Binder changes against a bacterial DUF2795 domain-containing protein

The target is a DUF2795 domain-containing protein from bacteria.

Target sequence: MPEFYPPEPESDKKYPFGTKAILSVFKETKFPITRQEILQNYGNKEVEYKTGETMKVSEIFGDTKVDKFNSPDDLVQVFHEKLSQQ

Starting minibinder sequence: MKLSEMSEREQRDFGEEIYFVLKRLKNRSEDYQMNIVKKIFKFFLNEEPSDEMLLRLFERYAKIYGDNEDESMEEKSIELLKILIELMENQ

The predicted pose of the binder on its target:
């Protein structure tokens, strides 16, 4: 029988998307982190930015003017800037 | 595009994203939060909301966030979506 908490061990049947997905990809990341480190270490990871559609981390962060990310909130801001341009 | 014209899945994605972003950024300035929410509107609706509508949204959000601690985030995001529909219809 499933445990009360936490959720399923390896994957959440409710797929995270958008901001949740970004933060999930970077949940073990130590900040600050540079754009170059993001591209090198996370670039091929895919983020579901809305249900059924994905974008690579390299596509999200590759052309931003922001070179250094001091907290996860900086990731969220750049992510939404990129989406607004789509 | 009107929110009511989106598919149910797209509406749910929109409401969940707004709710989660506001929850995540609650300690940031109102201007910071408004800036990001406007980008979310642009992405989902290709529209820019008025500042007045966003301020009403934040007021209503504060009540959702504080009122029923037993509701799940999914239930709260659905309630936020209903508020968004209401606010956009009165715009």
């Amino acid at each position: 029988m499933p445990e009360f908490y936490p959720p399923e061990p390896e994957s959440d049947k409710k797929y995270p998307f958008g901001t949740k997905a970004i933060l999930s990809v970077f949940k073990e990341t130590k900040f600050p982190i540079t754009r170059q480190e993001i591209l090198q270490n996370y670039g091929n990871k895919e983020v579901e930015y809305k249900t059924g559609e994905t974008m690579k981390v390299s596509e999200i962060f590759g052309d931003t003017k922001v070179d250094k990310f001091n907290s996860p909130d900086d990731l969220v801001q750049v992510f939404h800037e990129k989406l607004s341009q789509q | 595009m009107k929110l009511s014209e989106m598919s149910e899945r797209e509406q749910r994605d929109f409401g969940e994203e707004i709710y989660f972003v506001l929850k995540r950024l609650k300690n940031r300035s109102e201007d910071y939060q408004m800036n990001i929410v406007k980008k979310i509107f642009k992405f989902f609706l290709n529209e820019e909301p008025s500042d007045e509508m966003l301020l009403r949204l934040f007021e209503r959000y504060a009540k959702i966030y504080g009122d029923n601690e037993d509701e799940s985030m999914e239930e709260k995001s659905i309630e936020l979506l209903k508020i968004l529909i209401e606010l956009m219809e009165n715009q």

All structures and outcomes here are computed rather than measured, with each effect drawn from a comparison of predicted interfaces.

1. What does E16->V/F43->L do in the binder's first and second helices? The pair is predicted to be severely damaging, so the starting design remains the incumbent, the best so far. Originally, E16 rests on the target's F17, and F43 lies against the target's Y49, K50 and L83. The smaller replacements may cover these surfaces poorly, but the variant has no reliable placement, and neither change can be blamed individually.

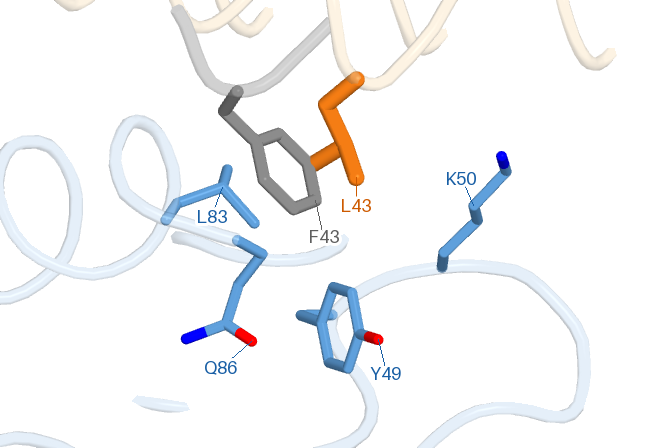
F43->L near the target's Y49, K50, L83 and Q86, with the old side chain gray, the new one orange and target residues blue. Each close-up shows one of several predicted models, with close polar atoms joined by dashes; some don't hold up in repeat predictions, and the text doesn't count them.

2. How does Y32->K fare in the binder's second helix? The modelled interface deteriorates sharply. Y32 packs against the target's Q77 and hydrogen-bonds to it, whereas lysine only grazes it. Elsewhere, the binder's R12 comes close to the target's similarly charged K14. Losing the ring and adding repulsion may both contribute.

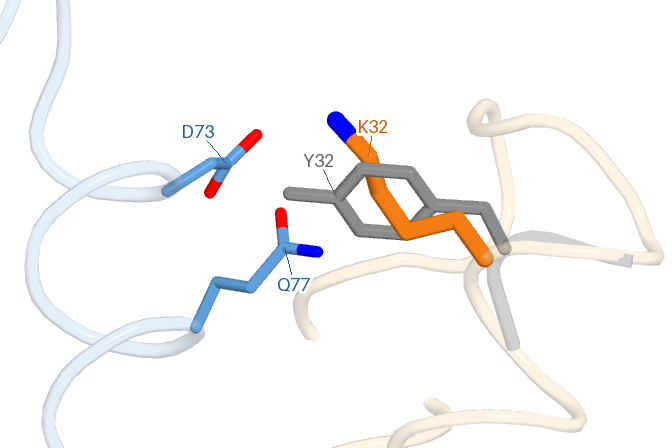
Y32->K with the target's D73 and Q77.

3. What follows from F20->L/E74->H, in the binder's first and fourth helices? A large deterioration of the modelled interface follows. F20 spans the target's T19, K20 and L23, but leucine reaches only K20. The binder's V21 also loses its packing on target T19, and its E17 on target H80. Position 74 has no lasting target contact either way, so the lost ring is the likelier cause, though it is not isolated.

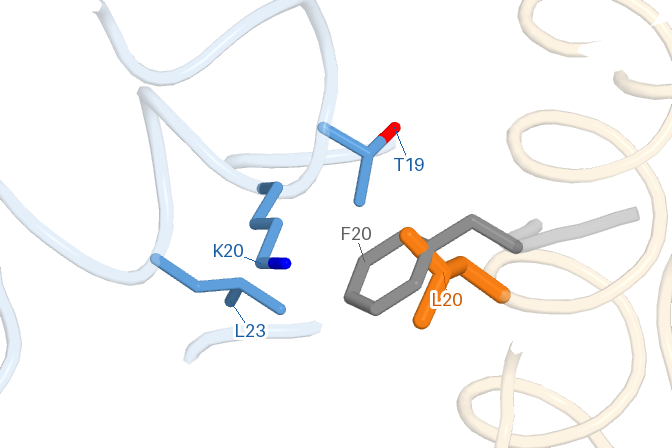
F20->L beside the target's T19, K20 and L23.

4. What about F20->Y/K26->S, in the binder's first helix and the following loop? This pair is predicted to be advantageous, and the variant becomes the incumbent. Tyrosine keeps an aromatic ring against the target's T19 and K20, although it gives up L23, and the binder's Y32 loses its hydrogen bond to target Q77. Neither lysine nor serine at 26 steadily touches the target. The contacts do not explain the gain, and the credit belongs to the pair.

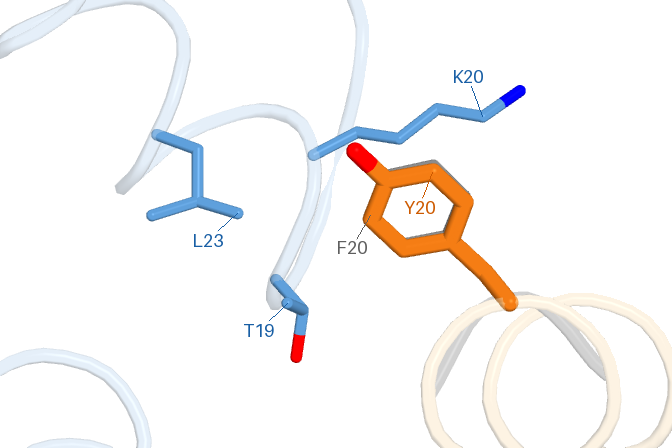
F20->Y beside the target's T19, K20 and L23.

5. What is the effect of E10->D in the binder's first helix? The modelled interface improves, and D10 joins Y20 and S26 in a new incumbent. Glutamate only brushes K50 on a target strand, while aspartate forms a salt bridge with it. The binder's D13 also gains packing against target T51. Since the charge is unchanged, the shorter side chain probably places it better.

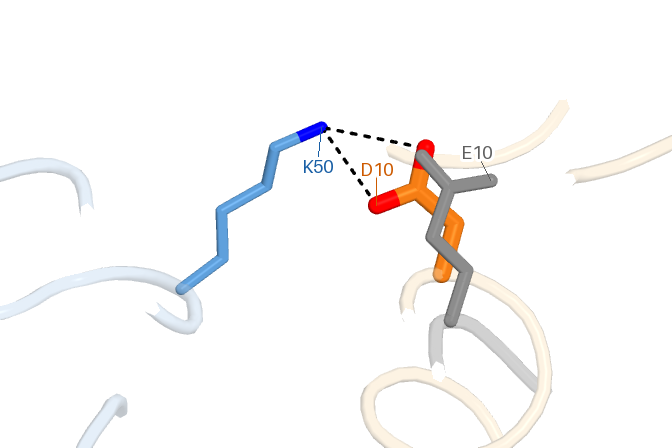
E10->D with the target's K50.

6. How does the binder respond to F43->N in its second helix? The change is predicted to be highly damaging. Asparagine still touches the target's L83 and has a backbone hydrogen bond with K50, but the ring's packing on target Y49 and K50 is gone. The binder's D10 loses its salt bridge, and its D13 loses packing and a backbone hydrogen bond at target T51, although its Y20 picks up target L23. A broad hydrophobic side chain at 43 seems to steady this whole end of the interface.

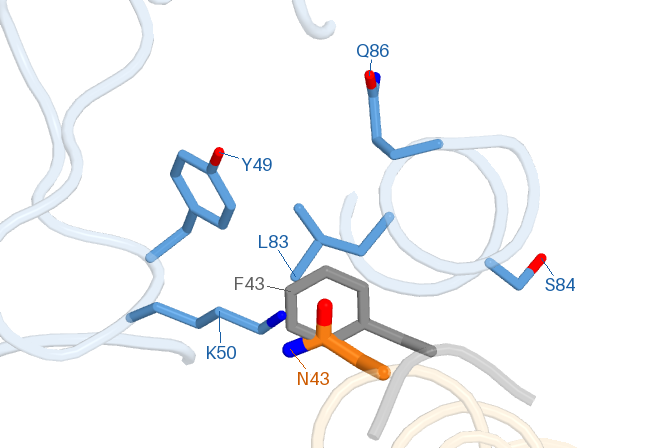
F43->N among the target's Y49, K50, L83, S84 and Q86.

7. What happens with R24->A/K39->L, one change in each of the binder's first two helices? The modelled interface deteriorates greatly. In the incumbent, R24 packs on the target's L23 and pairs with D73, while K39 lies along the target's H80, E81 and S84 and pairs with E81. Neither replacement can form a salt bridge. The variant has no dependable binding position, and this pair alone cannot show which loss matters.

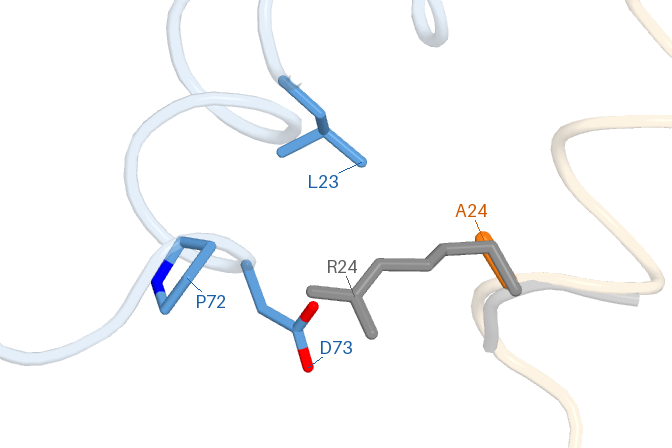
R24->A near the target's L23, P72 and D73, with the variant overlaid on the earlier design's pose.

8. And R24->A/I36->V, in the same two helices? Severe damage is predicted, and the binder sits differently. A24 now touches the target's D73 and V76 and has a backbone hydrogen bond with Q77, but arginine's salt bridge and its packing on target L23 are lost. I36 covers the target's Q77 and H80, whereas valine reaches only H80. Shortening these side chains plausibly removes supports for the original arrangement, though their shares are unknown.

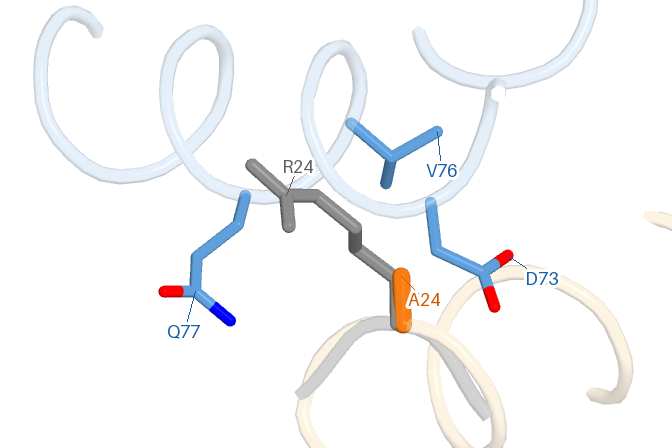
R24->A near the target's D73, V76 and Q77, with the old binder overlaid on the variant's pose.

9. Where does K39->L/F43->N, within the binder's second helix, lead? It leads to a steep deterioration of the modelled interface. L39 touches the target's H80 and E81, without lysine's salt bridge or S84 contact, and N43 keeps only target L83. The binder's D10 loses its bridge to target K50, and its E17 loses a hydrogen bond to target H80. Regained contacts at binder Y20 and Y32 do not compensate. F43->N is very damaging alone, so it could account for this result.

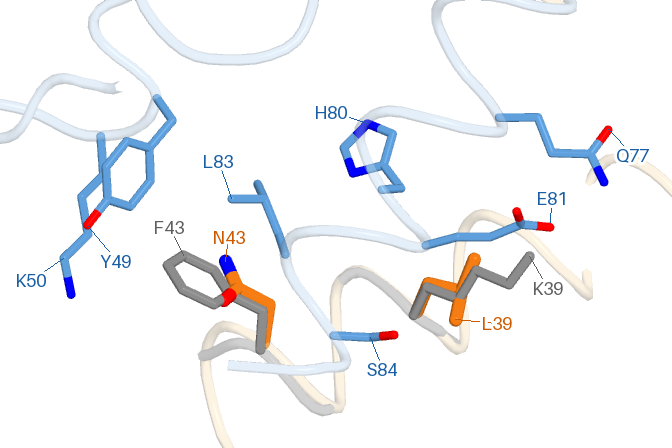
K39->L/F43->N with the target's Y49, K50, H80, E81, L83 and S84.

10. What comes of K39->L/Y61->H, in the binder's second and third helices? The pair is predicted to be tolerated, with no clear gain, so the incumbent stays. Leucine preserves the packing on the target's H80, E81 and S84 without the salt bridge, and position 61 makes no steady contact before or after. The binder's R28 and Y32 stop packing on target D73 and Q77, respectively. Covering the target helix appears to matter more at 39 than carrying a charge.

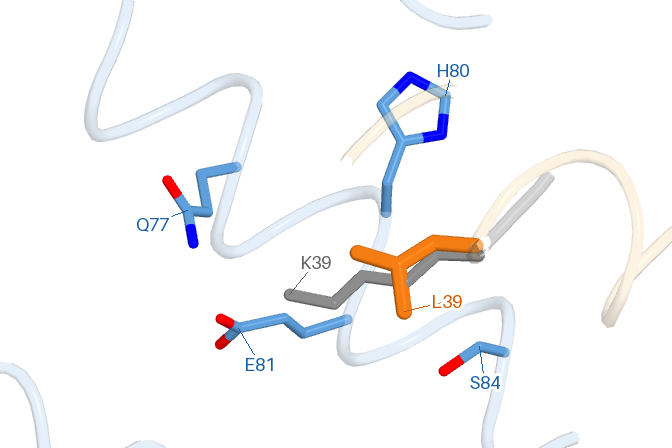
K39->L along the target's Q77, H80, E81 and S84.

11. What does R24->F bring to the binder's first helix? It is predicted to be strongly damaging. Phenylalanine still packs on the target's L23 but cannot pair with D73, and the binder shifts. Its Y32 regains a hydrogen bond to target Q77, while its D10 and D13 lose interactions with target K50 and T51. Together with the alanine variants, this suggests that position 24 needs arginine's charge and reach, which bulk cannot replace.

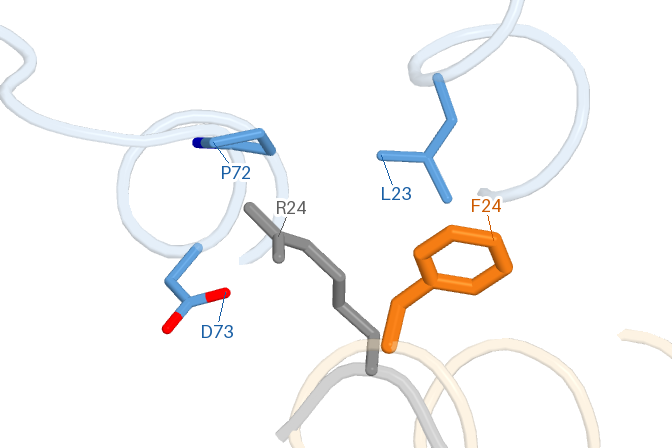
R24->F near the target's L23, P72 and D73.

12. How does Y32->K/I36->V play out in the binder's second helix? The modelled interface deteriorates drastically, leaving no trustworthy arrangement. In the incumbent, both positions rest on the target's Q77, and I36 also meets H80. The changes may strip too much nonpolar surface from this face, but Y32->K is already very damaging to the starting design, so valine's share is unclear here.

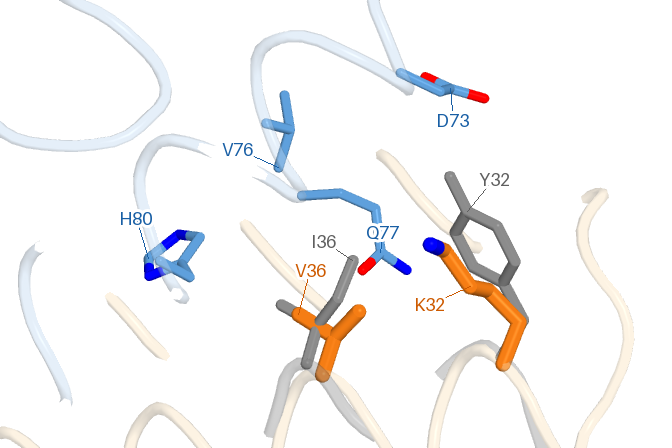
Y32->K/I36->V near the target's D73, V76, Q77 and H80, with the variant overlaid on the earlier design's pose.

13. What results from D13->F in the binder's first helix? The prediction is that it is heavily damaging. Aspartate pairs with the target's K14, packs on F17 and T51, and hydrogen-bonds to T51's side chain and backbone. Phenylalanine touches target F17, E48, K50 and T51 but offers none of that polar bonding. The binder's R9 now pairs with target E48, and its D10 trades the target's K50 for hydrogen bonds to T51. Even with these substitutes, the site appears to prefer a small acid to a broad ring.

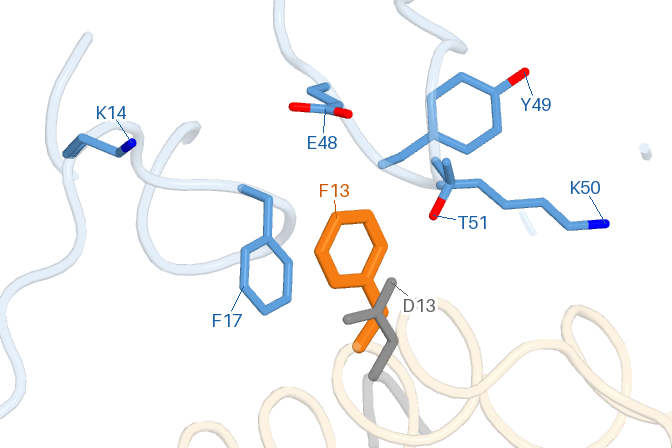
D13->F among the target's K14, F17, E48, K50 and T51.

14. What is the outcome of I40->A/F43->N in the binder's second helix? Major damage is predicted, and the variant cannot be placed reliably. The incumbent's I40 packs on the target's H80, next to where its F43 meets target Y49, K50 and L83. Both changes remove hydrophobic bulk, but asparagine is harmful enough alone that the pair says little about alanine.

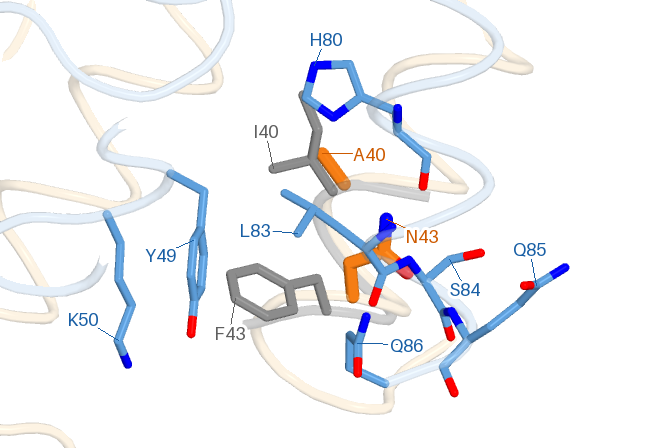
I40->A/F43->N near the target's Y49, K50, H80 and L83, with the variant overlaid on the earlier design's pose.

15. What difference does N35->K make in the binder's second helix? The modelled interface deteriorates severely, with no credible binding position left. N35 makes only a glancing contact with the target's Q77, which does not explain so large an effect. A longer, positive side chain might crowd its neighbours, but that is conjecture.

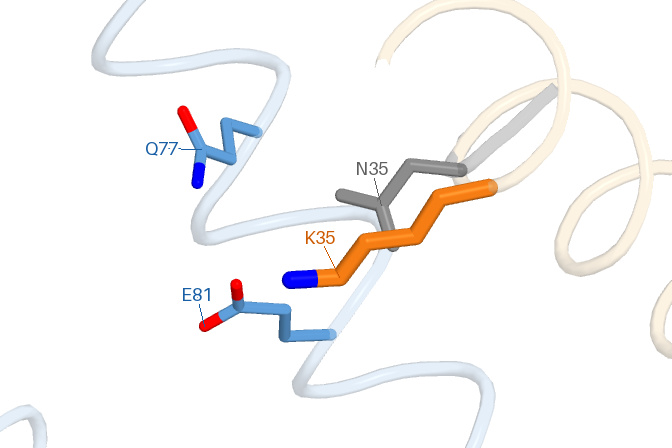
N35->K with the target's Q77 and E81.

16. How does I36->V fare alone in the binder's second helix? It is predicted to be very damaging, and the binder's placement becomes uncertain. Isoleucine lies against the target's Q77 and H80, and valine is just one carbon smaller. The fit against this target helix seems to be exacting, and this change could suffice to explain the paired variants that contain it.

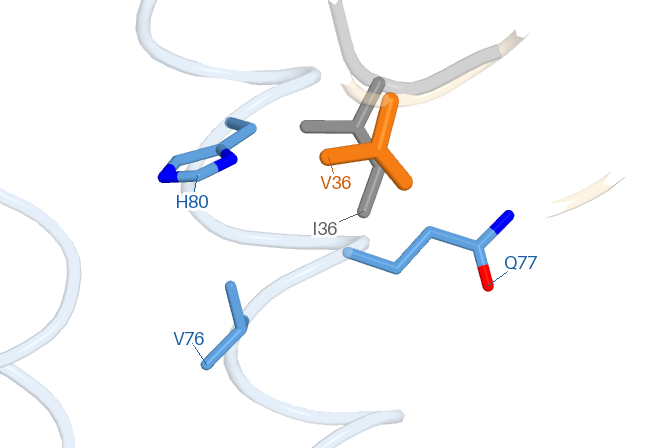
I36->V beside the target's V76, Q77 and H80.

17. And I40->A alone, a turn further along that helix? Here the modelled interface deteriorates dramatically, and no dependable arrangement emerges. Isoleucine packs against the ring of the target's H80, which alanine's methyl group probably cannot reach. The lost bulk might also loosen the binder's own helix packing.

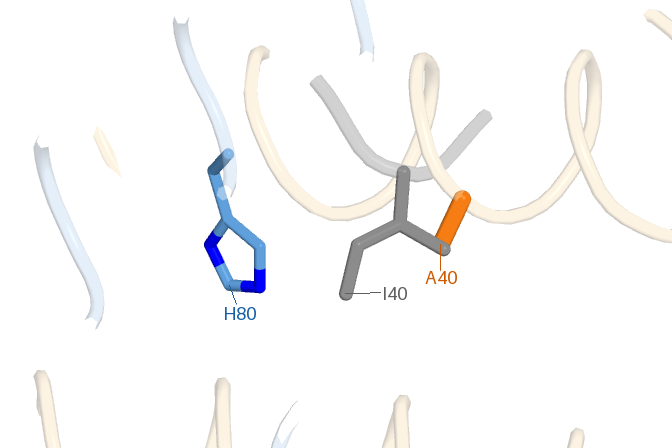
I40->A with the target's H80.

18. What does K39->L do by itself in the binder's second helix? The change is predicted to be tolerated, about level with the incumbent, and is not carried forward. Leucine keeps the packing on the target's H80, E81 and S84, while the salt bridge to E81 disappears, as does the binder's Y32 contact with target Q77. That bridge appears dispensable, which points to R24->A and F43->N as the main liabilities in their pairings with K39->L.

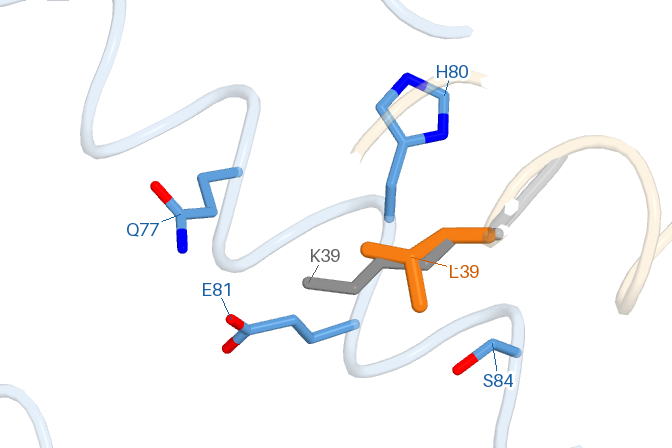
K39->L along the target's Q77, H80, E81 and S84.

The best design overall is variant 5, carrying E10->D/F20->Y/K26->S. Its modelled interface is confidently placed and greatly improved over the start.

Final sequence: MKLSEMSERDQRDFGEEIYYVLKRLSNRSEDYQMNIVKKIFKFFLNEEPSDEMLLRLFERYAKIYGDNEDESMEEKSIELLKILIELMENQ

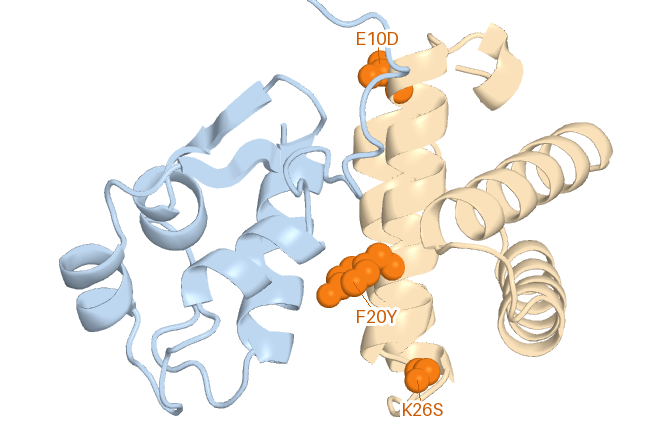
The whole final complex, with the target pale blue, the binder pale orange and side chains that differ from the start as orange spheres.

For this target, the predictions favor a first binder helix with well-placed charges: short acids at 10 and 13 for the target's K50, K14 and T51, and arginine at 24 for its D73. Between them, they favor an aromatic ring at binder position 20 over the target's T19 and K20, although tyrosine's advantage is seen only together with serine at 26. The binder's E17 hydrogen-bonds to target T19 and H80 in the final model, but is never itself changed.

On the second helix, they favor close hydrophobic packing: isoleucines at 36 and 40 against the target's H80, and phenylalanine at 43 against its Y49, K50 and L83. Binder position 39 accepts lysine or leucine. Tyrosine is preferred to lysine at 32, although its contact with target Q77 comes and goes without tracking the outcome. The predictions argue against shrinking the binder's side chains at 36, 40 or 43, placing lysine at 32 or 35, or exchanging the charged residues at 13 and 24 for hydrophobic ones.